# Replacing residues in an antibody against the toxin RelE

The target is the addiction module toxin RelE from Candidatus Kaiserbacteria: MYSIVSSHRFSRSLKKIQTSGTFSTSAASNFELIVICLKRGQAVLTTRRDHALASDMSAYRECHIKGDLLLVYRRFDSELIIELVDIGTHAQIFG

The starting binder is an antibody Fv: VH: EVQLVQSGAEVKKPGESLKISCQAFGYNSNILRFEWIRQMPGQGLEWIGLIRTLISNANYNENFKGQATLSADKSSSTAYLQWSSLKASDTAMYFCARLPIPGLDEPDPDYWGQGTMVTVSS VL: DVVMTQTPLSLPVTPGEPASISCTSGQSLLSSNGYTQLHWYLQKPGQSPKLLIYKASNRASGVPDRFSGSGSGTDFTLKISRVEAEDVGVYFCSQNLDDRVTFGQGTKLEIK

Predicted complex (target, then binder):
């Protein structure tokens, strides 16, 4: 089982989308299921389109929570840690 | 091998508020949600709600909205149930639990706290 | 909320005899991911409830194989092939579709 840790960036981004009211109940449920799969060391469902980020961010992965809402994370297999790095739309994370 | 430990029994007067805690201990005690269930003496189980710890998001039984407030402190793996303006009819055993999560192929084991007896009397 | 109805509410059983408890739901418990979100719990006297059967038919860890669950849609059954003294308690069916939980009224199983 992996331990879950949150970066400061993730925490700030999460608070922003919750405060704006754009983090729906179904998005919350989807997020929870993704995190449970990551804790278990299981493959994220193909419908979440999990993949490594390109180029200089290749150590990071992104997957889709709902619509354009994304989770960016990183795995440390030796330490059994999943770091939640950022959450938001593509524009919010990369813009 | 998670253990849920609840705060101790309480005796209250009508109109007082309640705050009880549930702390997770043990290997893999970083649990993602806590559920709260109450049981009035000699009665069945009533679900109060759940709190998702990573996002501090709660779902409530409609009958308890406005009375119950769920919160969590993920750094201490502790969940809280607050109850405003208690009535004698709120006398019950209050359980915290980790119940099956509906979207999973394979559930984790369920865990239940020992219960917190709350007596509301004049 | 989804109404859960158990029958019977009181179930006296002779030791060694079979027992059966029925649970019906106000709507289908089949989730979009193909799992039936129906669970059974046993609360032994003086104890917290404990999961017995999950997703209609799967025994939780440590549950003897004399316990079995069946059903789909809205109609479900818990069976005990041979009741033992340790099976005394209150049995609850429960649904958690849409991350909202409801319980049946409970069935009190007692030895005659």
């Amino acid at each position: 089982m992996y331990s879950i840790v949150s970066s400061h960036r993730f925490s700030r981004s999460l608070k922003k989308i919750q405060t704006s009211g754009t983090f729906s109940t179904s998005a919350a449920s989807n997020f929870e299921l993704i995190v449970i799969c990551l804790k278990r060391g299981q493959a994220v469902l193909t419908t979440r389109r999990d993949h490594a980020l390109a180029s200089d961010m290749s150590a990071y992965r992104e997957c889709h929570i709902k619509g354009d809402l994304l989770l960016v994370y990183r795995r440390f297999d030796s330490e059994l840690i999943i770091e939640l790095v950022d959450i938001g739309t593509h524009a919010q994370i990369f813009g | 091998e998670v253990q849920l430990v609840q705060s101790g029994a309480e005796v209250k007067k009508p109109g007082e508020s309640l705050k009880i805690s549930c702390q997770a201990f043990g290997y893999n005690s970083n649990i993602l949600r806590f559920e709260w269930i109450r049981q009035m003496p000699g009665q069945g189980l009533e679900w109060i709600g759940l709190i998702r710890t990573l996002i501090s998001n709660a779902n409530y039984n409609e009958n308890f909205k406005g009375q119950a407030t769920l919160s969590a402190d993920k750094s201490s793996s502790t969940a809280y149930l607050q109850w405003s303006s208690l009535k004698a009819s709120d006398t019950a055993m209050y359980f915290c639990a980790r119940l099956p999560i509906p979207g999973l192929d394979e559930p984790d084991p369920d865990y239940w706290g020992q219960g917190t007896m709350v007596t509301v009397s004049s | 909320d989804v109404v859960m109805t158990q029958t019977p509410l009181s179930l006296p059983v002779t030791p060694g005899e079979p027992a059966s408890i029925s649970c019906t739901s106000g709507q289908s418990l089949l989730s979009s991911n193909g799992y039936t979100q129906l669970h059974w719990y046993l609360q032994k006297p003086g104890q917290s409830p404990k999961l017995l059967i999950y997703k209609a038919s799967n025994r939780a860890s440590g549950v003897p194989d004399r316990f079995s669950g069946s059903g789909s849609g809205t109609d479900f059954t818990l069976k005990i092939s041979r009741v033992e003294a340790e099976d005394v308690g209150v049995y609850f069916c429960s649904q958690n579709l849409d991350d909202r939980v409801t319980f049946g009224q409970g069935t009190k199983l007692e030895i005659k």

The site is largely helical. It offers a hydrophobic patch (Leu14, Phe23, Ala28, Phe31), a nonpolar stretch (Leu33, Val35, Ile36) and the charged Glu32, Lys39 and Arg40. Target residues have no prefix, while H: and L: mark the antibody's heavy and light chains, each numbered sequentially.

None of these binders has been made or tested, so all structures and binding effects are predictions. Each mutant is built from and compared with the reference, the best design so far.

## H:p.Ile55Leu

In CDR-H2, H:Ile55 sits against Leu14, Phe23, Ala28 and Phe31, and its backbone hydrogen-bonds to Gln18. Predicted binding is stronger with leucine, and this mutant becomes the reference. Leucine keeps the same partners, so branching farther from the backbone may simply fit the patch better.

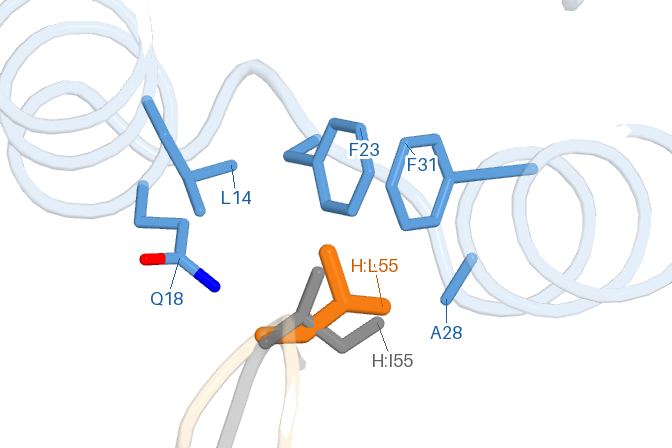
H:p.Ile55Leu, with the old side chain gray, the new one orange, and target Leu14, Gln18, Phe23, Ala28 and Phe31 blue. The close-ups each come from a single predicted structure, whose polar contacts are dashed; the text follows the consensus of the predictions, so the two can differ.

## H:p.Leu32Val and H:p.Asp108Glu

H:Leu32 in CDR-H1 touches Val35 and Ile36, while H:Asp108 in CDR-H3 forms a salt bridge with Arg40. The double mutant scores about level with the reference, which stays. Valine reaches only Ile36 and glutamate keeps the bridge, so both preserve their position's basic chemistry.

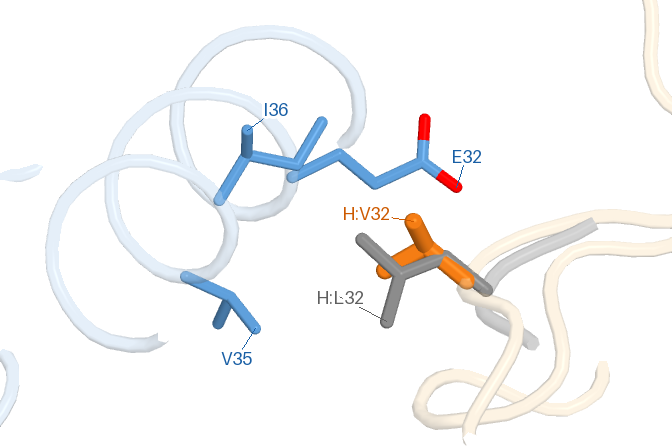
H:p.Leu32Val beside Glu32, Val35 and Ile36.

## H:p.Leu32Tyr

Here an aromatic ring replaces the leucine lying against Val35 and Ile36. This is predicted to weaken binding. Tyrosine contacts Ile36 and Lys39, but nearby H:Asn30 loses its hydrogen bonds to Ile4 and Lys39, suggesting that the bulk disturbs the loop.

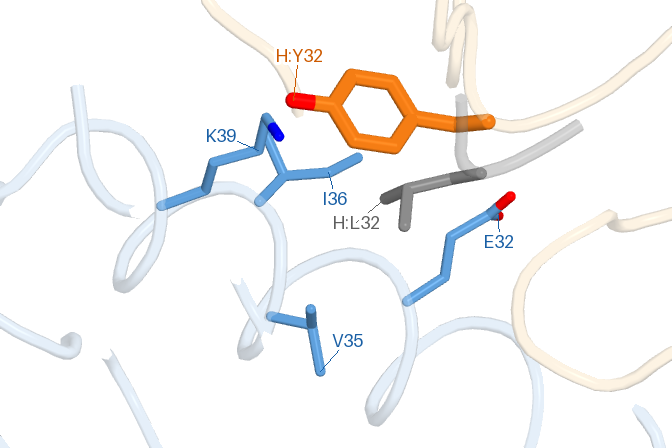
H:p.Leu32Tyr with Glu32, Val35, Ile36 and Lys39.

## H:p.Leu104Ile

H:Leu104 in CDR-H3 rests on Leu33 and Ile36. Its replacement is predicted to be harmless, though it is not kept. Isoleucine covers both residues too, so this surface seems to accept either shape.

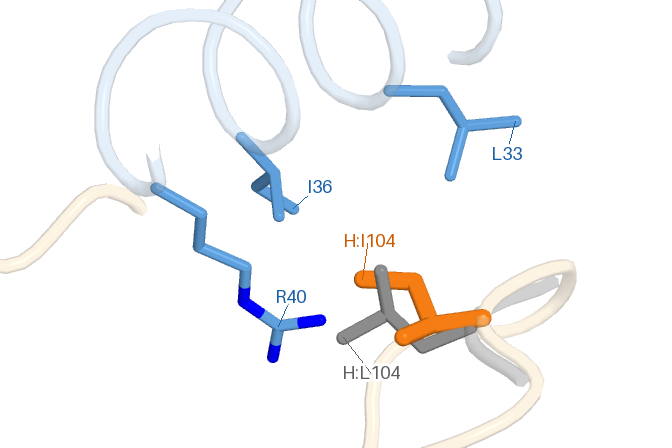
H:p.Leu104Ile near Leu33, Ile36 and Arg40.

## H:p.Leu32Val and H:p.Asn57Gln

H:Leu32 contacts Val35 and Ile36, and H:Asn57 in CDR-H2 only grazes Gln18. Together the replacements are predicted to stabilize the complex, and both enter the reference. Valine retains Ile36, while glutamine brushes Ala28. Valine's earlier neutral pairing hints that glutamine matters, but neither is tried alone, and the contacts do not explain the gain.

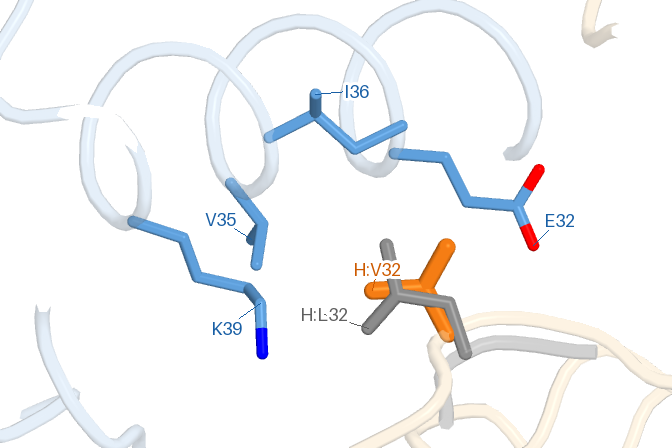
H:p.Leu32Val facing Glu32, Val35, Ile36 and Lys39.

## H:p.Leu55Asp and H:p.Gly103Arg

H:Leu55 covers the hydrophobic patch, whereas H:Gly103 in CDR-H3 hardly reaches Leu33. This mutant scores far below the reference.

Aspartate keeps the backbone bond to Gln18 but, of the patch, touches only Phe23. Arginine contacts Leu33 and hydrogen-bonds to the target's Ser29 and Asn30, yet approaches the positive Arg48. Lost hydrophobic contact, charge repulsion or both could be responsible.

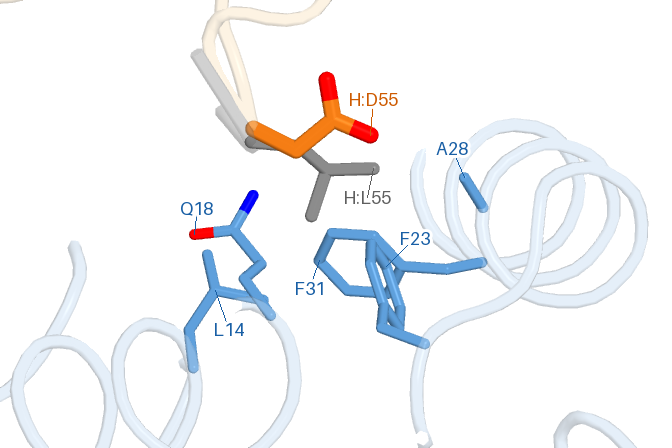
H:p.Leu55Asp among Leu14, Gln18, Phe23, Ala28 and Phe31.

## H:p.Asp108Glu

H:Asp108, the salt-bridge partner of Arg40, is now lengthened on its own. Predicted binding is essentially unchanged, and the reference stands. Glutamate holds the bridge and also leans on Arg40, while H:Ile101 loses contact with Ile36. The extra reach apparently brings no net benefit.

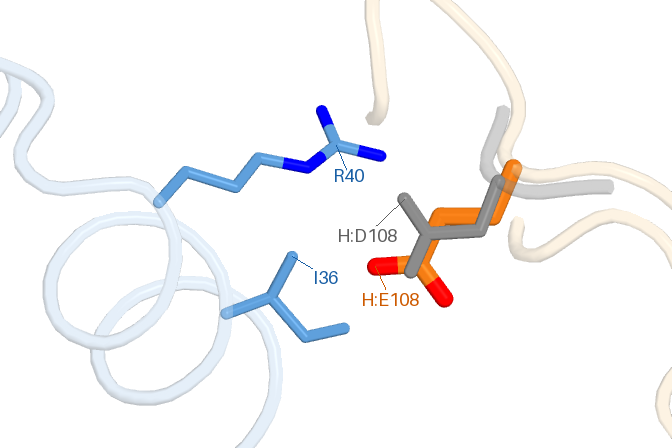
H:p.Asp108Glu next to Ile36 and Arg40.

## H:p.Leu54Gln and H:p.Asp108Ser

H:Leu54 in CDR-H2 nestles against Ile4, Phe31 and Val35, and H:Asp108 pairs with Arg40. The combination is predicted to be harmful. Glutamine gives up Val35 and serine makes no lasting contact, although H:Glu106 gains a bridge to Arg40. A polar amide may suit this nonpolar surface poorly, but the two effects cannot be separated.

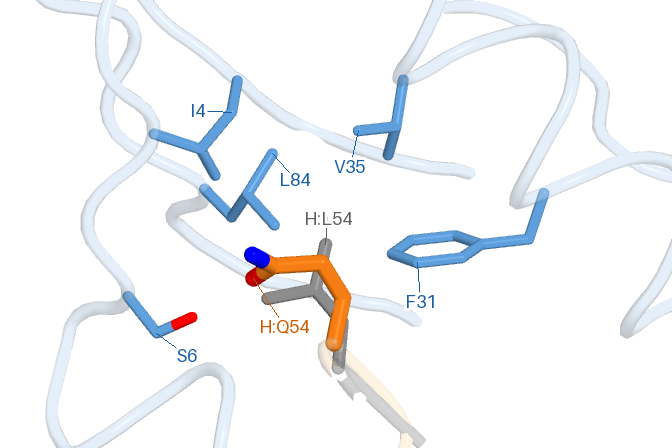
H:p.Leu54Gln with Ile4, Ser6, Phe31, Val35 and Leu84.

## H:p.Gly103Asn

H:Gly103 makes only a glancing contact with Leu33. With asparagine, the mutant scores about the same as the reference and is set aside. The contact remains marginal, so the added side chain probably contributes little.

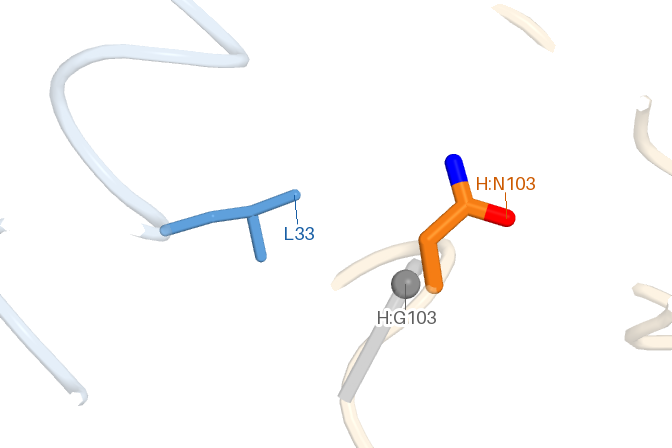
H:p.Gly103Asn beside Leu33.

## H:p.Leu55Glu and L:p.Asp99Gly

H:Leu55 occupies the hydrophobic patch, and L:Asp99 in CDR-L3 hydrogen-bonds to Ser29. Predicted binding is far weaker. The modelled complex is too uncertain for its contacts to be read. As with aspartate, a charge on the patch is a plausible cause, though the light-chain replacement may contribute.

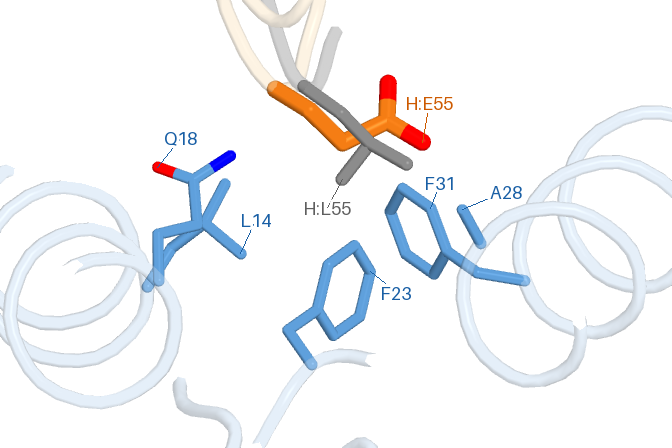
H:p.Leu55Glu with Leu14, Gln18, Phe23, Ala28 and Phe31.

## H:p.Tyr27Phe

In CDR-H1, H:Tyr27 lies against Met1. Removing its hydroxyl is predicted to be neutral, so tyrosine stays. Phenylalanine has no persistent partner on the target, which suggests that this contact with Met1 is dispensable.

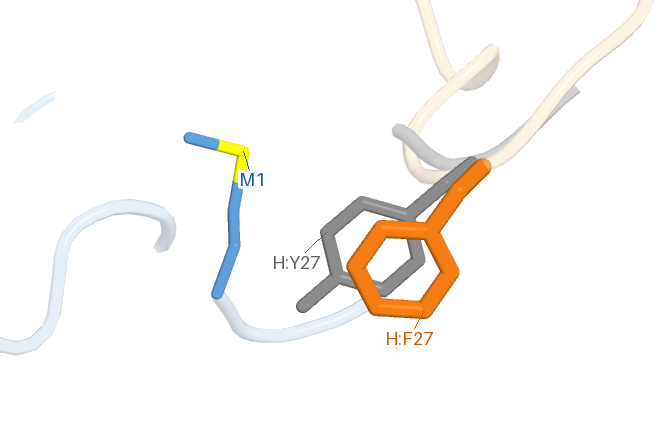
H:p.Tyr27Phe near Met1.

## H:p.Arg52Lys and L:p.Asp99Asn

H:Arg52 in CDR-H2 touches Ala28 and Glu32 and forms a salt bridge with the latter. Both it and L:Asp99 hydrogen-bond to Ser29. Predicted binding hardly moves, and the reference is retained.

Lysine merely rests against Glu32, and asparagine only skims Ser29. H:Arg33 gains packing against Glu32, which may offset the lost bonds.

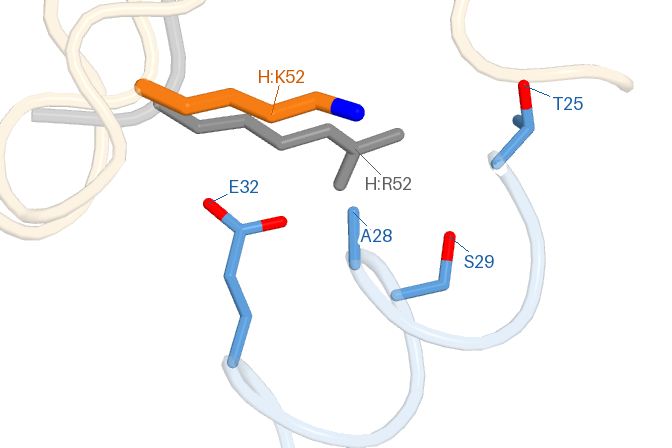
H:p.Arg52Lys facing Thr25, Ala28, Ser29 and Glu32.

## H:p.Leu55Phe

A larger hydrophobic residue replaces the leucine on Leu14, Phe23, Ala28 and Phe31. The change is predicted to destabilize the complex. Phenylalanine keeps these partners and the bond to Gln18, while H:Gln57 gains Ala28 and H:Ile101 loses Ile36. The ring may be too bulky, shifting how the antibody sits.

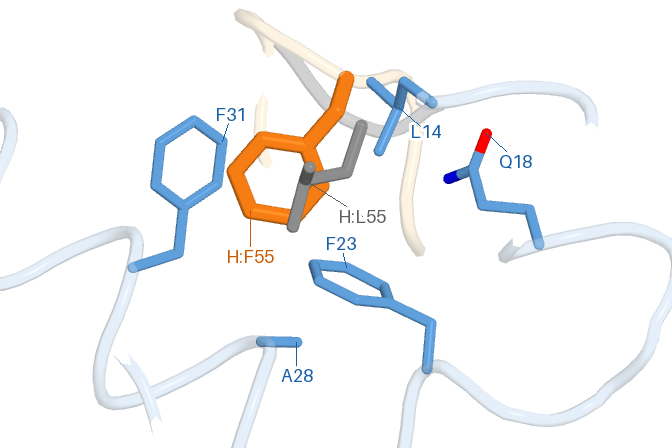
H:p.Leu55Phe among Leu14, Gln18, Phe23, Ala28 and Phe31.

## H:p.Asp108Asn

This replacement removes the charge that pairs H:Asp108 with Arg40. It is predicted to be harmless, but is not carried forward. Asparagine finds no stable contact, implying that the salt bridge adds little, perhaps because water competes for both charges.

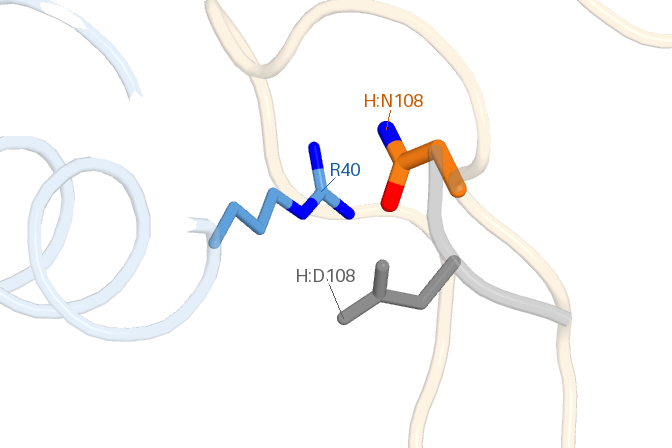
H:p.Asp108Asn beside Arg40.

## H:p.Thr53Pro

H:Thr53 in CDR-H2 has no consistent contact with the target. Proline is predicted to strengthen binding and joins the reference.

It has no steady partner either, but contacts change elsewhere. H:Gln57 settles against Ala28, framework residue H:Lys74 hydrogen-bonds to Ser6, H:Ile101 trades Ile36 for Glu32, and H:Glu106 loses its backbone bond to Arg40. Proline restricts the backbone and may hold the loop in a favorable shape.

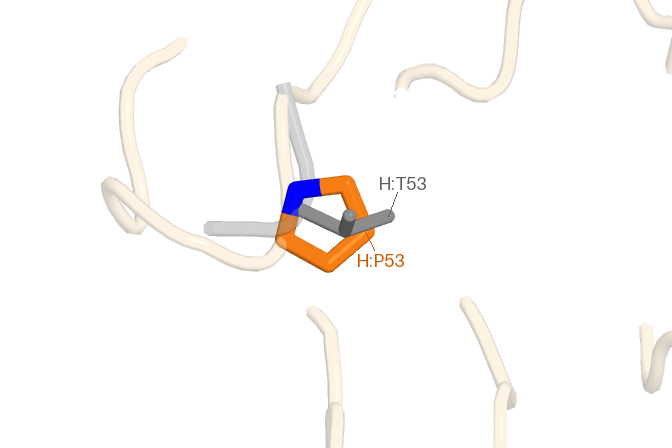
A close-up of H:p.Thr53Pro, with no target residue near enough to draw.

## The resulting antibody

The best design carries H:p.Leu32Val, H:p.Thr53Pro, H:p.Ile55Leu and H:p.Asn57Gln. Its modelled interface is confident, and its predicted binding is far stronger than the starting antibody's.

Its sequence is: VH: EVQLVQSGAEVKKPGESLKISCQAFGYNSNIVRFEWIRQMPGQGLEWIGLIRPLLSQANYNENFKGQATLSADKSSSTAYLQWSSLKASDTAMYFCARLPIPGLDEPDPDYWGQGTMVTVSS VL: DVVMTQTPLSLPVTPGEPASISCTSGQSLLSSNGYTQLHWYLQKPGQSPKLLIYKASNRASGVPDRFSGSGSGTDFTLKISRVEAEDVGVYFCSQNLDDRVTFGQGTKLEIK

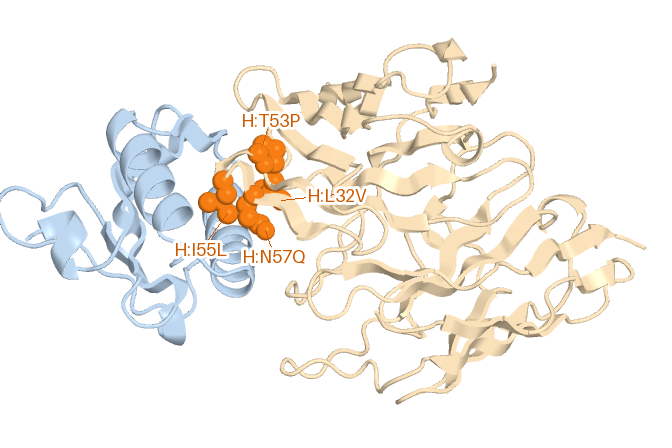
The final complex, with the target pale blue, the antibody pale orange and the replaced side chains as orange spheres.

## What RelE wants from a binder

The predictions favor a hydrophobic anchor on CDR-H2. At H:55, leucine suits the patch around Phe23 and Phe31 better than isoleucine or phenylalanine. Next door, H:Leu54 covers Ile4, Phe31 and Val35, and proline at H:53 probably helps by shaping the loop. H:Val32 and H:Gln57 are favored as a pair, while either leucine or isoleucine at H:104 serves Leu33 and Ile36.

The polar contacts look more forgiving. H:Arg33 and H:Arg52 pair with Glu32, although lysine at H:52 is tolerated alongside asparagine at L:99, and H:33 is never varied. H:108 need not be charged.

The predictions argue against tyrosine at H:32 and phenylalanine at H:55. With the caveat that each comes with a second replacement, they also discourage glutamine at H:54 and, most strongly, an acidic side chain at H:55.